A phenylalanine sits on a helix at the heart of the binding site, among leucines and isoleucines and with charged side chains nearby. It belongs to the target, a methyltransferase from the Terrabacteria group, and the binder is a 122-residue nanobody. All structures and outcomes here are computed predictions, untested by experiment.

Target sequence: MRIFVNHHSDSSTIHASVTNIIQKEIDHRLDTLDCYLLFSKRIEQLKINILKFFIEAKALNKQIIGYGAPAKGNTLLNYCGIGKEFLAYTVDKNPHKQNLLLPGTRIPIKSPEEIKRTKPDYILILPWNLKDEIMKECSFIREWGGKFLVTIPEVEVIEP

Starting nanobody: QVQLVESGGGLVQAGASLRLSCAASGSTSDTEVLYVGWYRQAPGKQRELVAAILDAFDLPNYADSVKGRFTISRDRAKNMVYLQMNSLKPEDTAVYYCNFNYEVRGKRQSSWGQGTQVTVSS

Predicted complex (target, then binder):
Amino acid sequence: MRIFVNHHSDSSTIHASVTNIIQKEIDHRLDTLDCYLLFSKRIEQLKINILKFFIEAKALNKQIIGYGAPAKGNTLLNYCGIGKEFLAYTVDKNPHKQNLLLPGTRIPIKSPEEIKRTKPDYILILPWNLKDEIMKECSFIREWGGKFLVTIPEVEVIEP
Amino acid sequence: QVQLVESGGGLVQAGASLRLSCAASGSTSDTEVLYVGWYRQAPGKQRELVAAILDAFDLPNYADSVKGRFTISRDRAKNMVYLQMNSLKPEDTAVYYCNFNYEVRGKRQSSWGQGTQVTVSS
Repeated sequence: MRIFVNHHSDSSTIHASVTNIIQKEIDHRLDTLDCYLLFSKRIEQLKINILKFFIEAKALNKQIIGYGAPAKGNTLLNYCGIGKEFLAYTVDKNPHKQNLLLPGTRIPIKSPEEIKRTKPDYILILPWNLKDEIMKECSFIREWGGKFLVTIPEVEVIEP
Repeated sequence: QVQLVESGGGLVQAGASLRLSCAASGSTSDTEVLYVGWYRQAPGKQRELVAAILDAFDLPNYADSVKGRFTISRDRAKNMVYLQMNSLKPEDTAVYYCNFNYEVRGKRQSSWGQGTQVTVSS
């Protein structure tokens, strides 16, 4: 598609019918662009809030570990730049994933038994659609005051 | 091509609720959804975003005019997108369109339904 756009200072001789066609194409793109811009701003704010939480937890010497190894959770970690310094490991019940590394961040994947060994302060739930199930399975973290962390749609700490 | 069918529109009084549904079909293993959403268009006005979900992070976003009143949700298993509209106002009167923005083998595409009319009387 070719767009003939006159910037505000140019009194173009563009024919009225051509101008109408161009305006319709601009209107369609503005709708799509507005959605893209809203997501871009929303994602940037989410990244800032996630990083703020991890930085504050690190400053207070709190341990955060992950639960799960889903593709979308890993994409979020890479987007935020959350590596091993902030998230020491993640756990997954699938033995075929255990002892591997998350792509990009290279965060180790361990068995869920590791949670009881290290007694983390926070469990970040990476497959956020499974939040309730994971919180039920890991409710034992209350024994040492552990809490759950979700990052979608907002950063939230949830008591076990 | 992804095909979309909206339903759930109608005539209601101000303050009422409606739930719109969008059934999607025609997705294949080559289809990568980028975002899904609802747009609306009142007569003589431009089509405007109402609410959308970014697929990558399931992140919802809302137009200021509907924040707190409308909730977008998605059921991936049923390939459905919903818009729960509460506290409807006459200003919400419009044709509501479901939109999927996606890629097929790296080429971006967009699908729209034919729309469902929502009319809010005072």

Residues are numbered sequentially along each chain, not by an antibody scheme. Each step alters the best design so far, called the incumbent.

## Step 1: D55K

Asp55, in the binder's CDR2, forms a salt bridge and a backbone hydrogen bond with target Lys72. The predicted effect of D55K on binding is negative. No reliable pose emerges, plausibly because the two lysines repel each other.

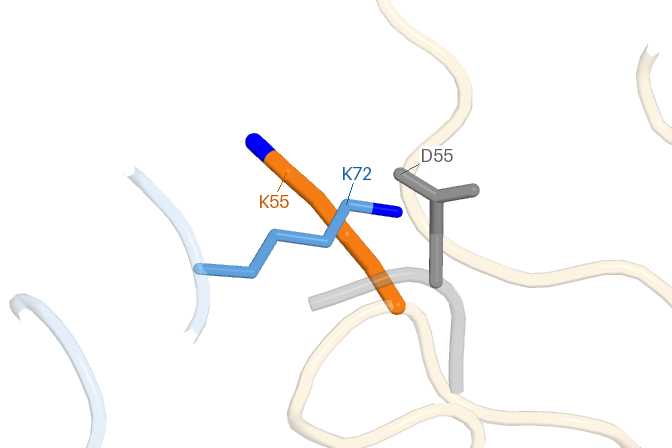
D55K laid onto the earlier pose near target Lys72, with the old side chain gray, the new one orange and target residues blue. Dashes in these pictures mark polar contacts in a single prediction; the description keeps to bonds found in a majority of the models.

## Step 2: D55H, F57P, D58E, P60I

In CDR2, Asp55 and Asp58 pair with target Lys72, and Asp58 also hydrogen-bonds to target Trp128. Binder Phe57 lies against target Ile43, Thr75 and Leu76, and binder Pro60 against target Pro153. The variant shows greatly reduced predicted binding. It cannot be placed with confidence; losing the aromatic ring may matter, but no single change can be blamed.

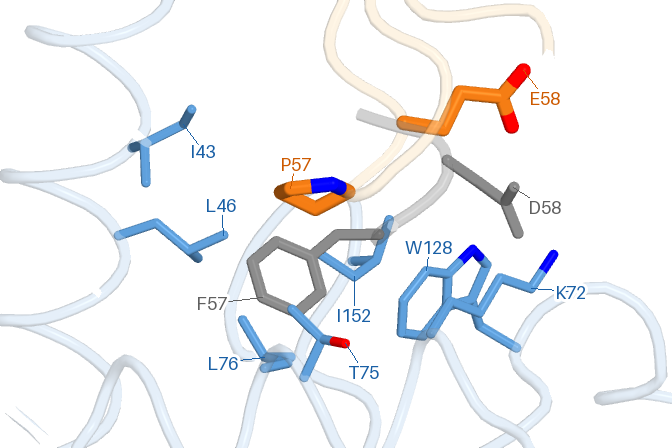
F57P and D58E, with target Ile43, Lys72, Leu76 and Trp128.

## Step 3: L59D

Leu59 of CDR2 rests on target Arg42, Ile43 and Pro153. For L59D, the prediction is a large decrease in binding. The pose becomes uncertain, suggesting that a carboxylate suits this largely nonpolar spot poorly, despite the nearby arginine.

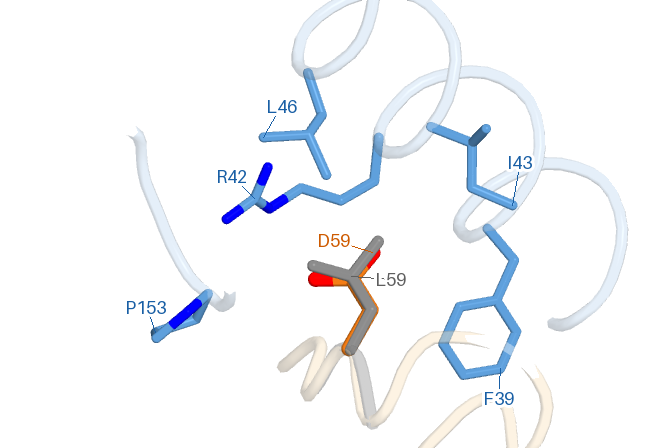
L59D laid onto the earlier pose, with target Phe39, Arg42, Ile43 and Pro153.

## Step 4: D55E

D55E lengthens the binder's acidic side chain paired with target Lys72. In the model, the variant looks like a better binder than the incumbent, and replaces it. Glu55 keeps the backbone hydrogen bond but loses the salt bridge, so that bridge appears dispensable. The contacts do not explain the gain.

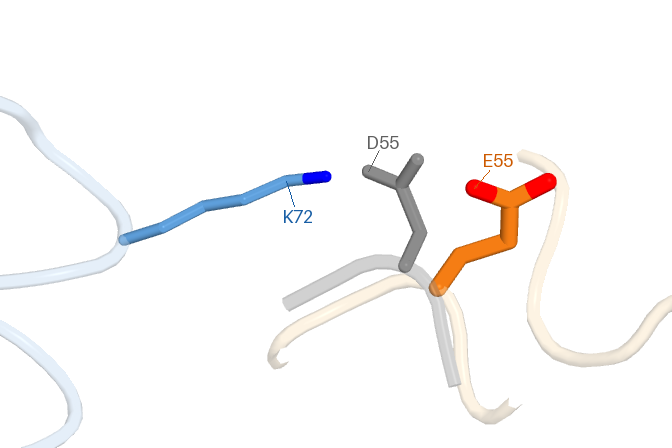
D55E beside target Lys72.

## Step 5: A56I

Ala56 of CDR2 only grazes target Lys72. Placed in the incumbent, A56I shifts predicted binding favorably and is carried forward. The isoleucine reaches target Arg29 and Thr75, probably covering surface that a methyl group cannot.

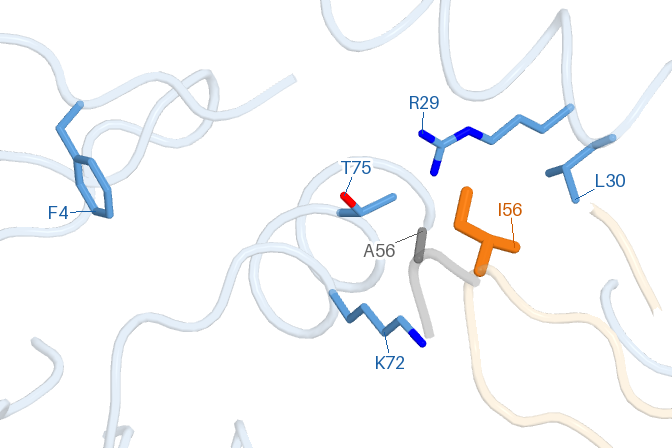
A56I, with target Arg29, Leu30, Lys72 and Thr75.

## Step 6: T28N, L34H, Y35N, R108K

In CDR1, Thr28 and Leu34 make no lasting contact, while Tyr35 hydrogen-bonds to target Asp34 and touches target Cys35, Leu38 and Phe39. Arg108 of CDR3 forms a salt bridge with the same aspartate. The predicted effect on binding is positive, and all four changes are kept.

Binder Asn28 still has no regular partner, but His34 lies against target Arg29 and hydrogen-bonds to target Asp31. Binder Asn35 bonds to the backbone of target Arg29 and Leu30. Binder Lys108 bonds to the backbone of target His28 and pairs with Asp31. This polar network probably supplies the gain, though no change can be credited alone.

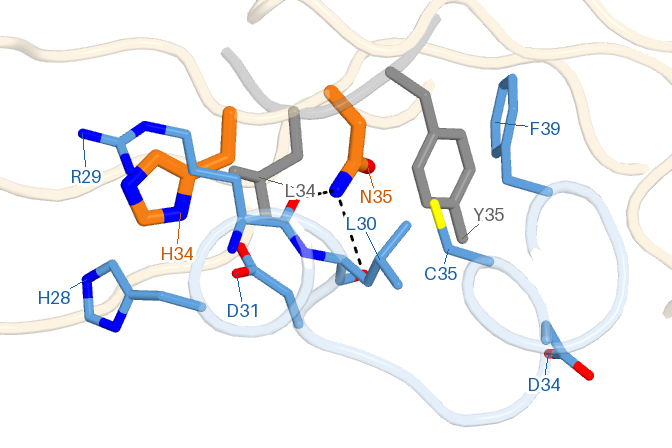
Y35N and L34H, with target Arg29, Leu30, Asp31 and Asp34.

## Step 7: N35L

N35L replaces the binder amide that bonds to the backbone of target Arg29 and Leu30. The variant shows sharply reduced binding in the prediction. The pose moves, leucine meets target Cys35, Tyr36 and Phe39, and binder His34 loses its bond to target Asp31. Leucine is similar in size to asparagine, so the missing hydrogen bonds are the likely cause.

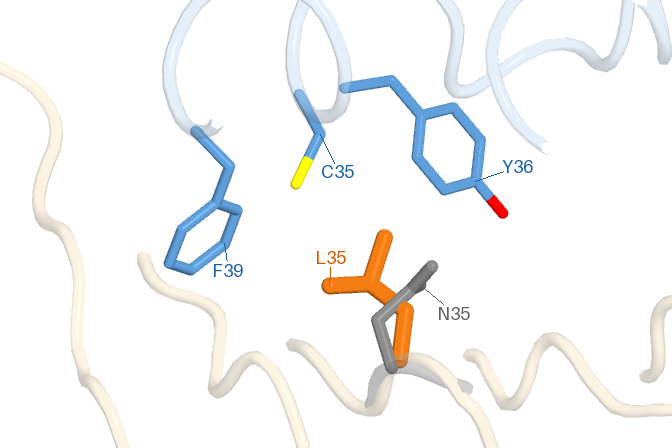
N35L, with the old binder laid onto the new pose near target Cys35, Tyr36 and Phe39.

## Step 8: F57Q

Binder Phe57 now nestles among target Ile26, Thr75, Leu76 and Tyr79. For F57Q, the computed result is a large decrease in binding. No dependable pose is found, presumably because a flexible amide cannot replace a ring in this mostly hydrophobic patch.

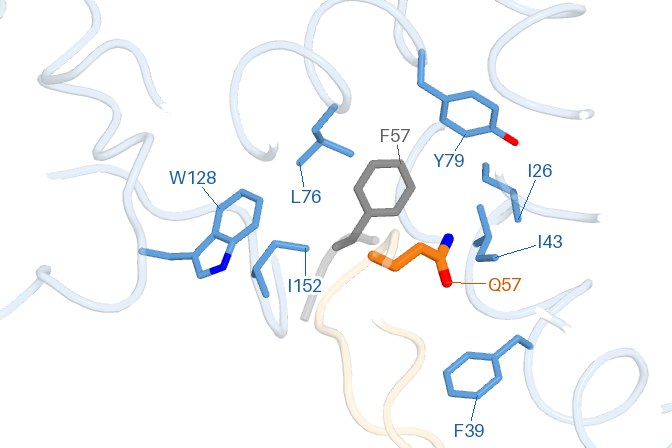
F57Q laid onto the earlier pose, with target Ile26, Leu76 and Tyr79.

## Step 9: E32K, L54F, N61L, K108T

Binder Glu32 and Lys108 form salt bridges with target Arg29 and Asp31, respectively. In CDR2, Leu54 touches target Arg29, Leu30, Phe39 and Ile43, while Asn61 bonds to the backbone of target Leu38. The modelled variant looks like a far worse binder than the incumbent. Both bridges and the Leu38 bond disappear, and Phe54 meets target Cys35, Tyr36 and Phe39 in a displaced pose. Lost polar contacts and added bulk may both contribute.

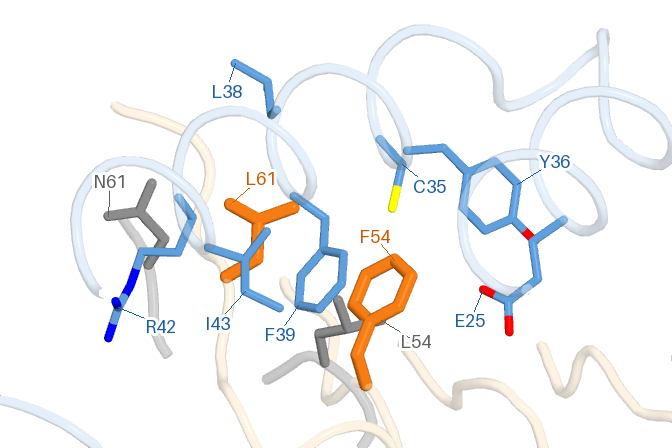
L54F and N61L, with target Cys35, Tyr36, Leu38 and Phe39.

## Step 10: H34L, N35Y, I56L, K108R

Binder His34, Asn35 and Lys108, which engage the target from His28 to Asp31, revert to their starting identities. Binder Ile56, now against target Glu25, Ile26 and Arg29, becomes leucine. Placed in the incumbent, these changes shift predicted binding very unfavorably. Tyr35 and Arg108 return to target Asp34, and Leu56 touches target Arg29 and Leu30. Dismantling the polar network seems costly, although I56L may share the blame.

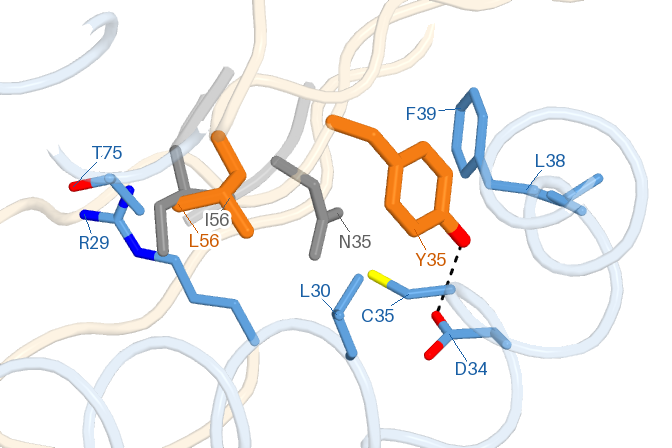
N35Y and I56L, with target Arg29, Leu30, Asp34 and Phe39.

## Step 11: H34S

Binder His34 touches target Arg29 and Asp31, hydrogen-bonding to the latter. The predicted effect of H34S on binding is strongly negative. Serine retains only the Arg29 contact and is probably too short to reach the aspartate. Neighboring Asn35 also loses its bond to target Leu30.

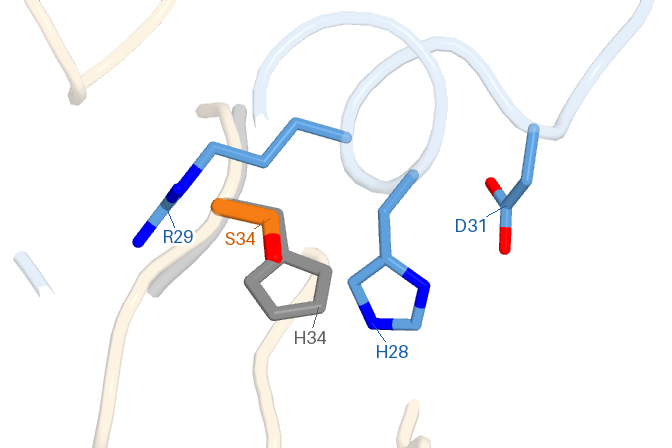
H34S, with target His28, Arg29 and Asp31.

## Step 12: I56Q

Binder Ile56 leans on target Glu25, Ile26 and Arg29. The I56Q variant shows much weaker computed binding. Glutamine touches target Thr75 instead, and the binder moves, losing CDR1 contacts with target Arg29 and Asp31. A compact, branched hydrophobic side chain may help hold the binder in register.

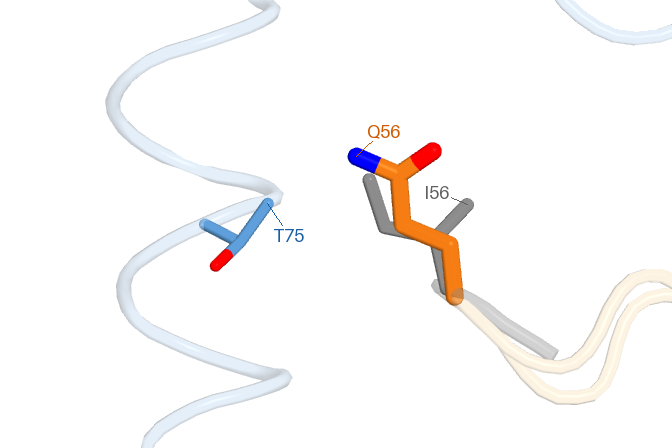
I56Q, with the old binder laid onto the new pose near target Thr75.

## Step 13: K108E

Binder Lys108 pairs with target Asp31 and bonds to the backbone of target His28. For K108E, the prediction is a steep decrease in binding. Glutamate merely touches His28, and the pose changes, probably because repulsion from Asp31 replaces attraction.

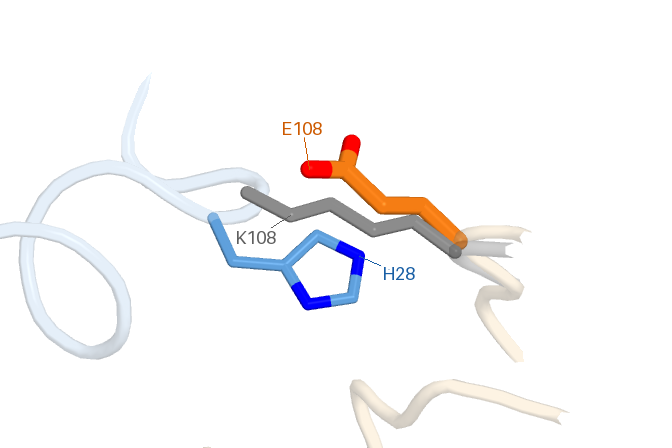
K108E, with the old binder laid onto the new pose near target His28.

## Step 14: E103T

Glu103 of CDR3 hydrogen-bonds to target His28. As modelled, the E103T variant looks like a much poorer binder than the incumbent. Threonine scarcely reaches the histidine, suggesting that a short, neutral side chain cannot stand in for the carboxylate.

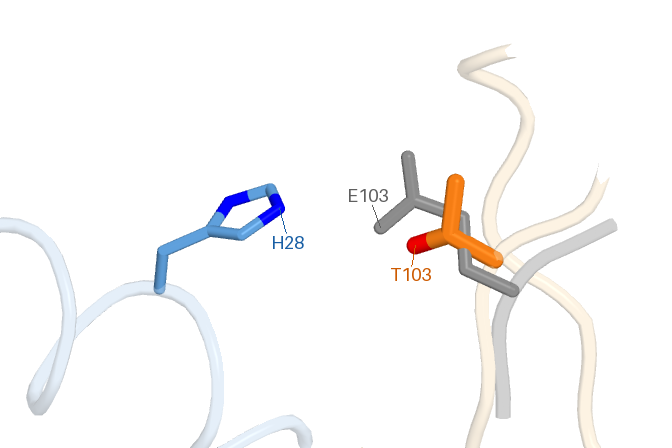
E103T beside target His28.

## Step 15: I53V

Ile53 of CDR2 makes only glancing contact with target Phe39. Placed in the incumbent, I53V shifts predicted binding sharply downward. Valine makes the same marginal contact, so the interface offers no explanation. The lost methyl group might support the loop's shape.

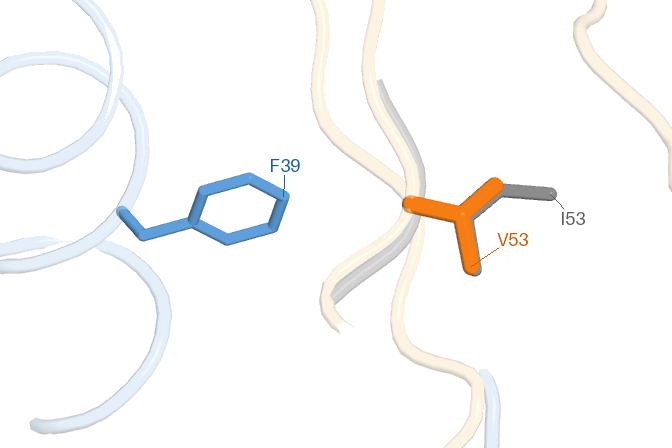
I53V beside target Phe39.

## Step 16: N35Y, L54W, I56Y, E103D

Aromatic residues replace binder Asn35, which bonds to the target backbone, and binder Leu54 and Ile56, which both touch target Arg29. Binder Glu103, the partner of target His28, is shortened. The predicted effect on binding is strongly negative. Asp103 keeps its hydrogen bond, but the new aromatics all meet target Glu25, and binder Glu32 and His34 let go of target Arg29. The extra bulk may push CDR1 out of register, though the changes cannot be separated.

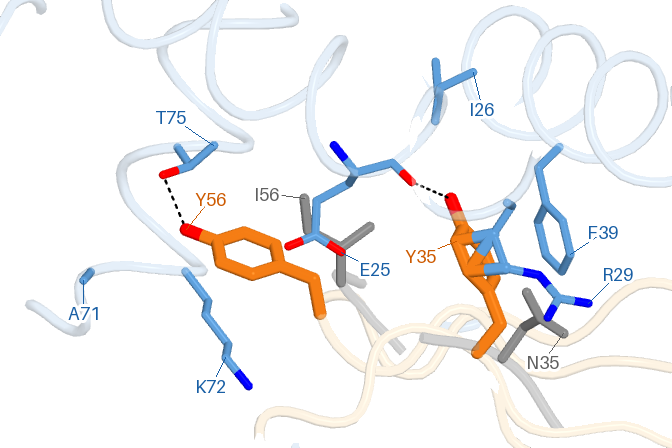
I56Y and N35Y, with target Glu25, Arg29, Phe39 and Thr75.

## Step 17: P60L

Binder Pro60 rests on target Pro153 and bonds through its backbone to target Arg42. The P60L variant shows greatly reduced predicted binding. The bond survives, but the Pro153 contact goes, the pose moves and CDR1 loses hydrogen bonds. Proline's rigidity may keep CDR2 in a shape that fits.

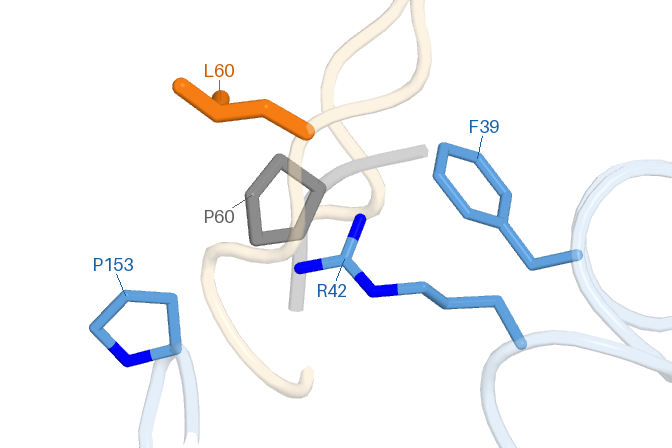
P60L, with target Phe39, Arg42 and Pro153.

## Step 18: N35R, L54D, E55L, F57I

Binder Asn35 bonds to the target backbone, and binder Glu55 to target Lys72. Binder Leu54 and Phe57 cover hydrophobic surface around target Phe39 and Leu76. For these changes together, the computed result is a large decrease in binding. No trustworthy pose remains. Burying a charge at position 54 is one of several plausible causes.

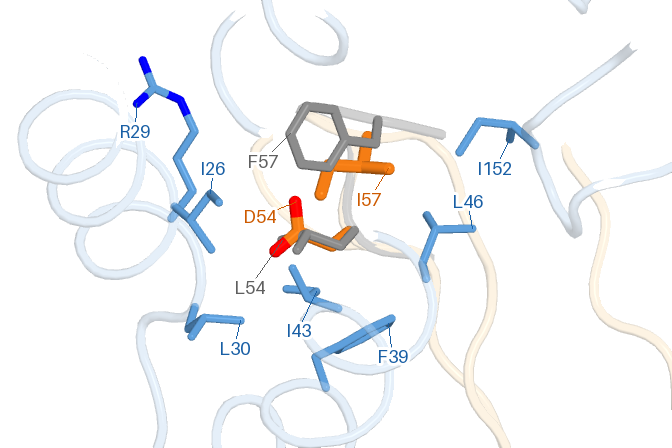
F57I and L54D laid onto the earlier pose, with target Ile26, Leu30, Phe39 and Ile43.

## What the target wants

The best design is the incumbent from step 6, carrying T28N, L34H, Y35N, D55E, A56I and R108K. It is predicted to bind far better than the starting nanobody, with a confidently modelled interface.

Final nanobody: QVQLVESGGGLVQAGASLRLSCAASGSNSDTEVHNVGWYRQAPGKQRELVAAILEIFDLPNYADSVKGRFTISRDRAKNMVYLQMNSLKPEDTAVYYCNFNYEVRGKKQSSWGQGTQVTVSS

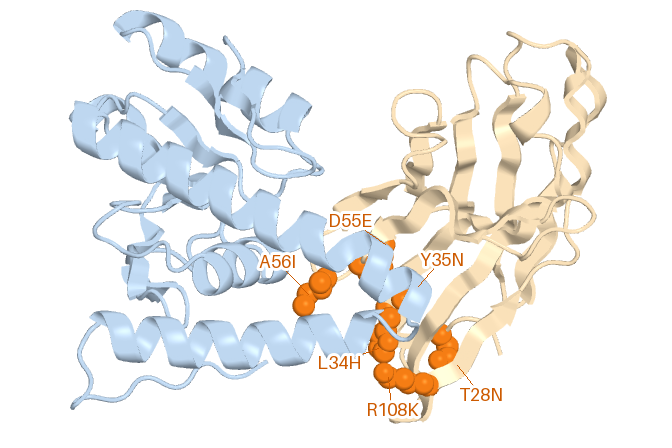
The final complex, with the target pale blue, the binder pale orange and side chains that differ from the start as orange spheres.

The predictions favor a hydrophobic CDR2 laid across the target's helices. Binder Leu54 and Leu59 cover target Phe39, the branched Ile56 meets target Ile26 and Arg29, and the aromatic Phe57 lies against target Leu76 and Tyr79. A rigid Pro60 and an isoleucine at 53 are also preferred. Binder positions 55 and 58 remain acidic beside target Lys72, with glutamate favored at 55.

Around this core, the predictions favor polar side chains that reach the target from His28 to Asp31: binder His34 and Lys108 for the aspartate, Asn35 for the backbone and Glu103 for the histidine. Binder Glu32, Asp58 and Asn61 add polar contacts, though none is tested alone.

They disfavor like charges facing target Lys72 or Asp31, polar replacements at binder positions 56, 57 and 59, and side chains that give up the hydrogen bonds at 34, 35 or 103. Crowding in several large aromatics at once also fares poorly.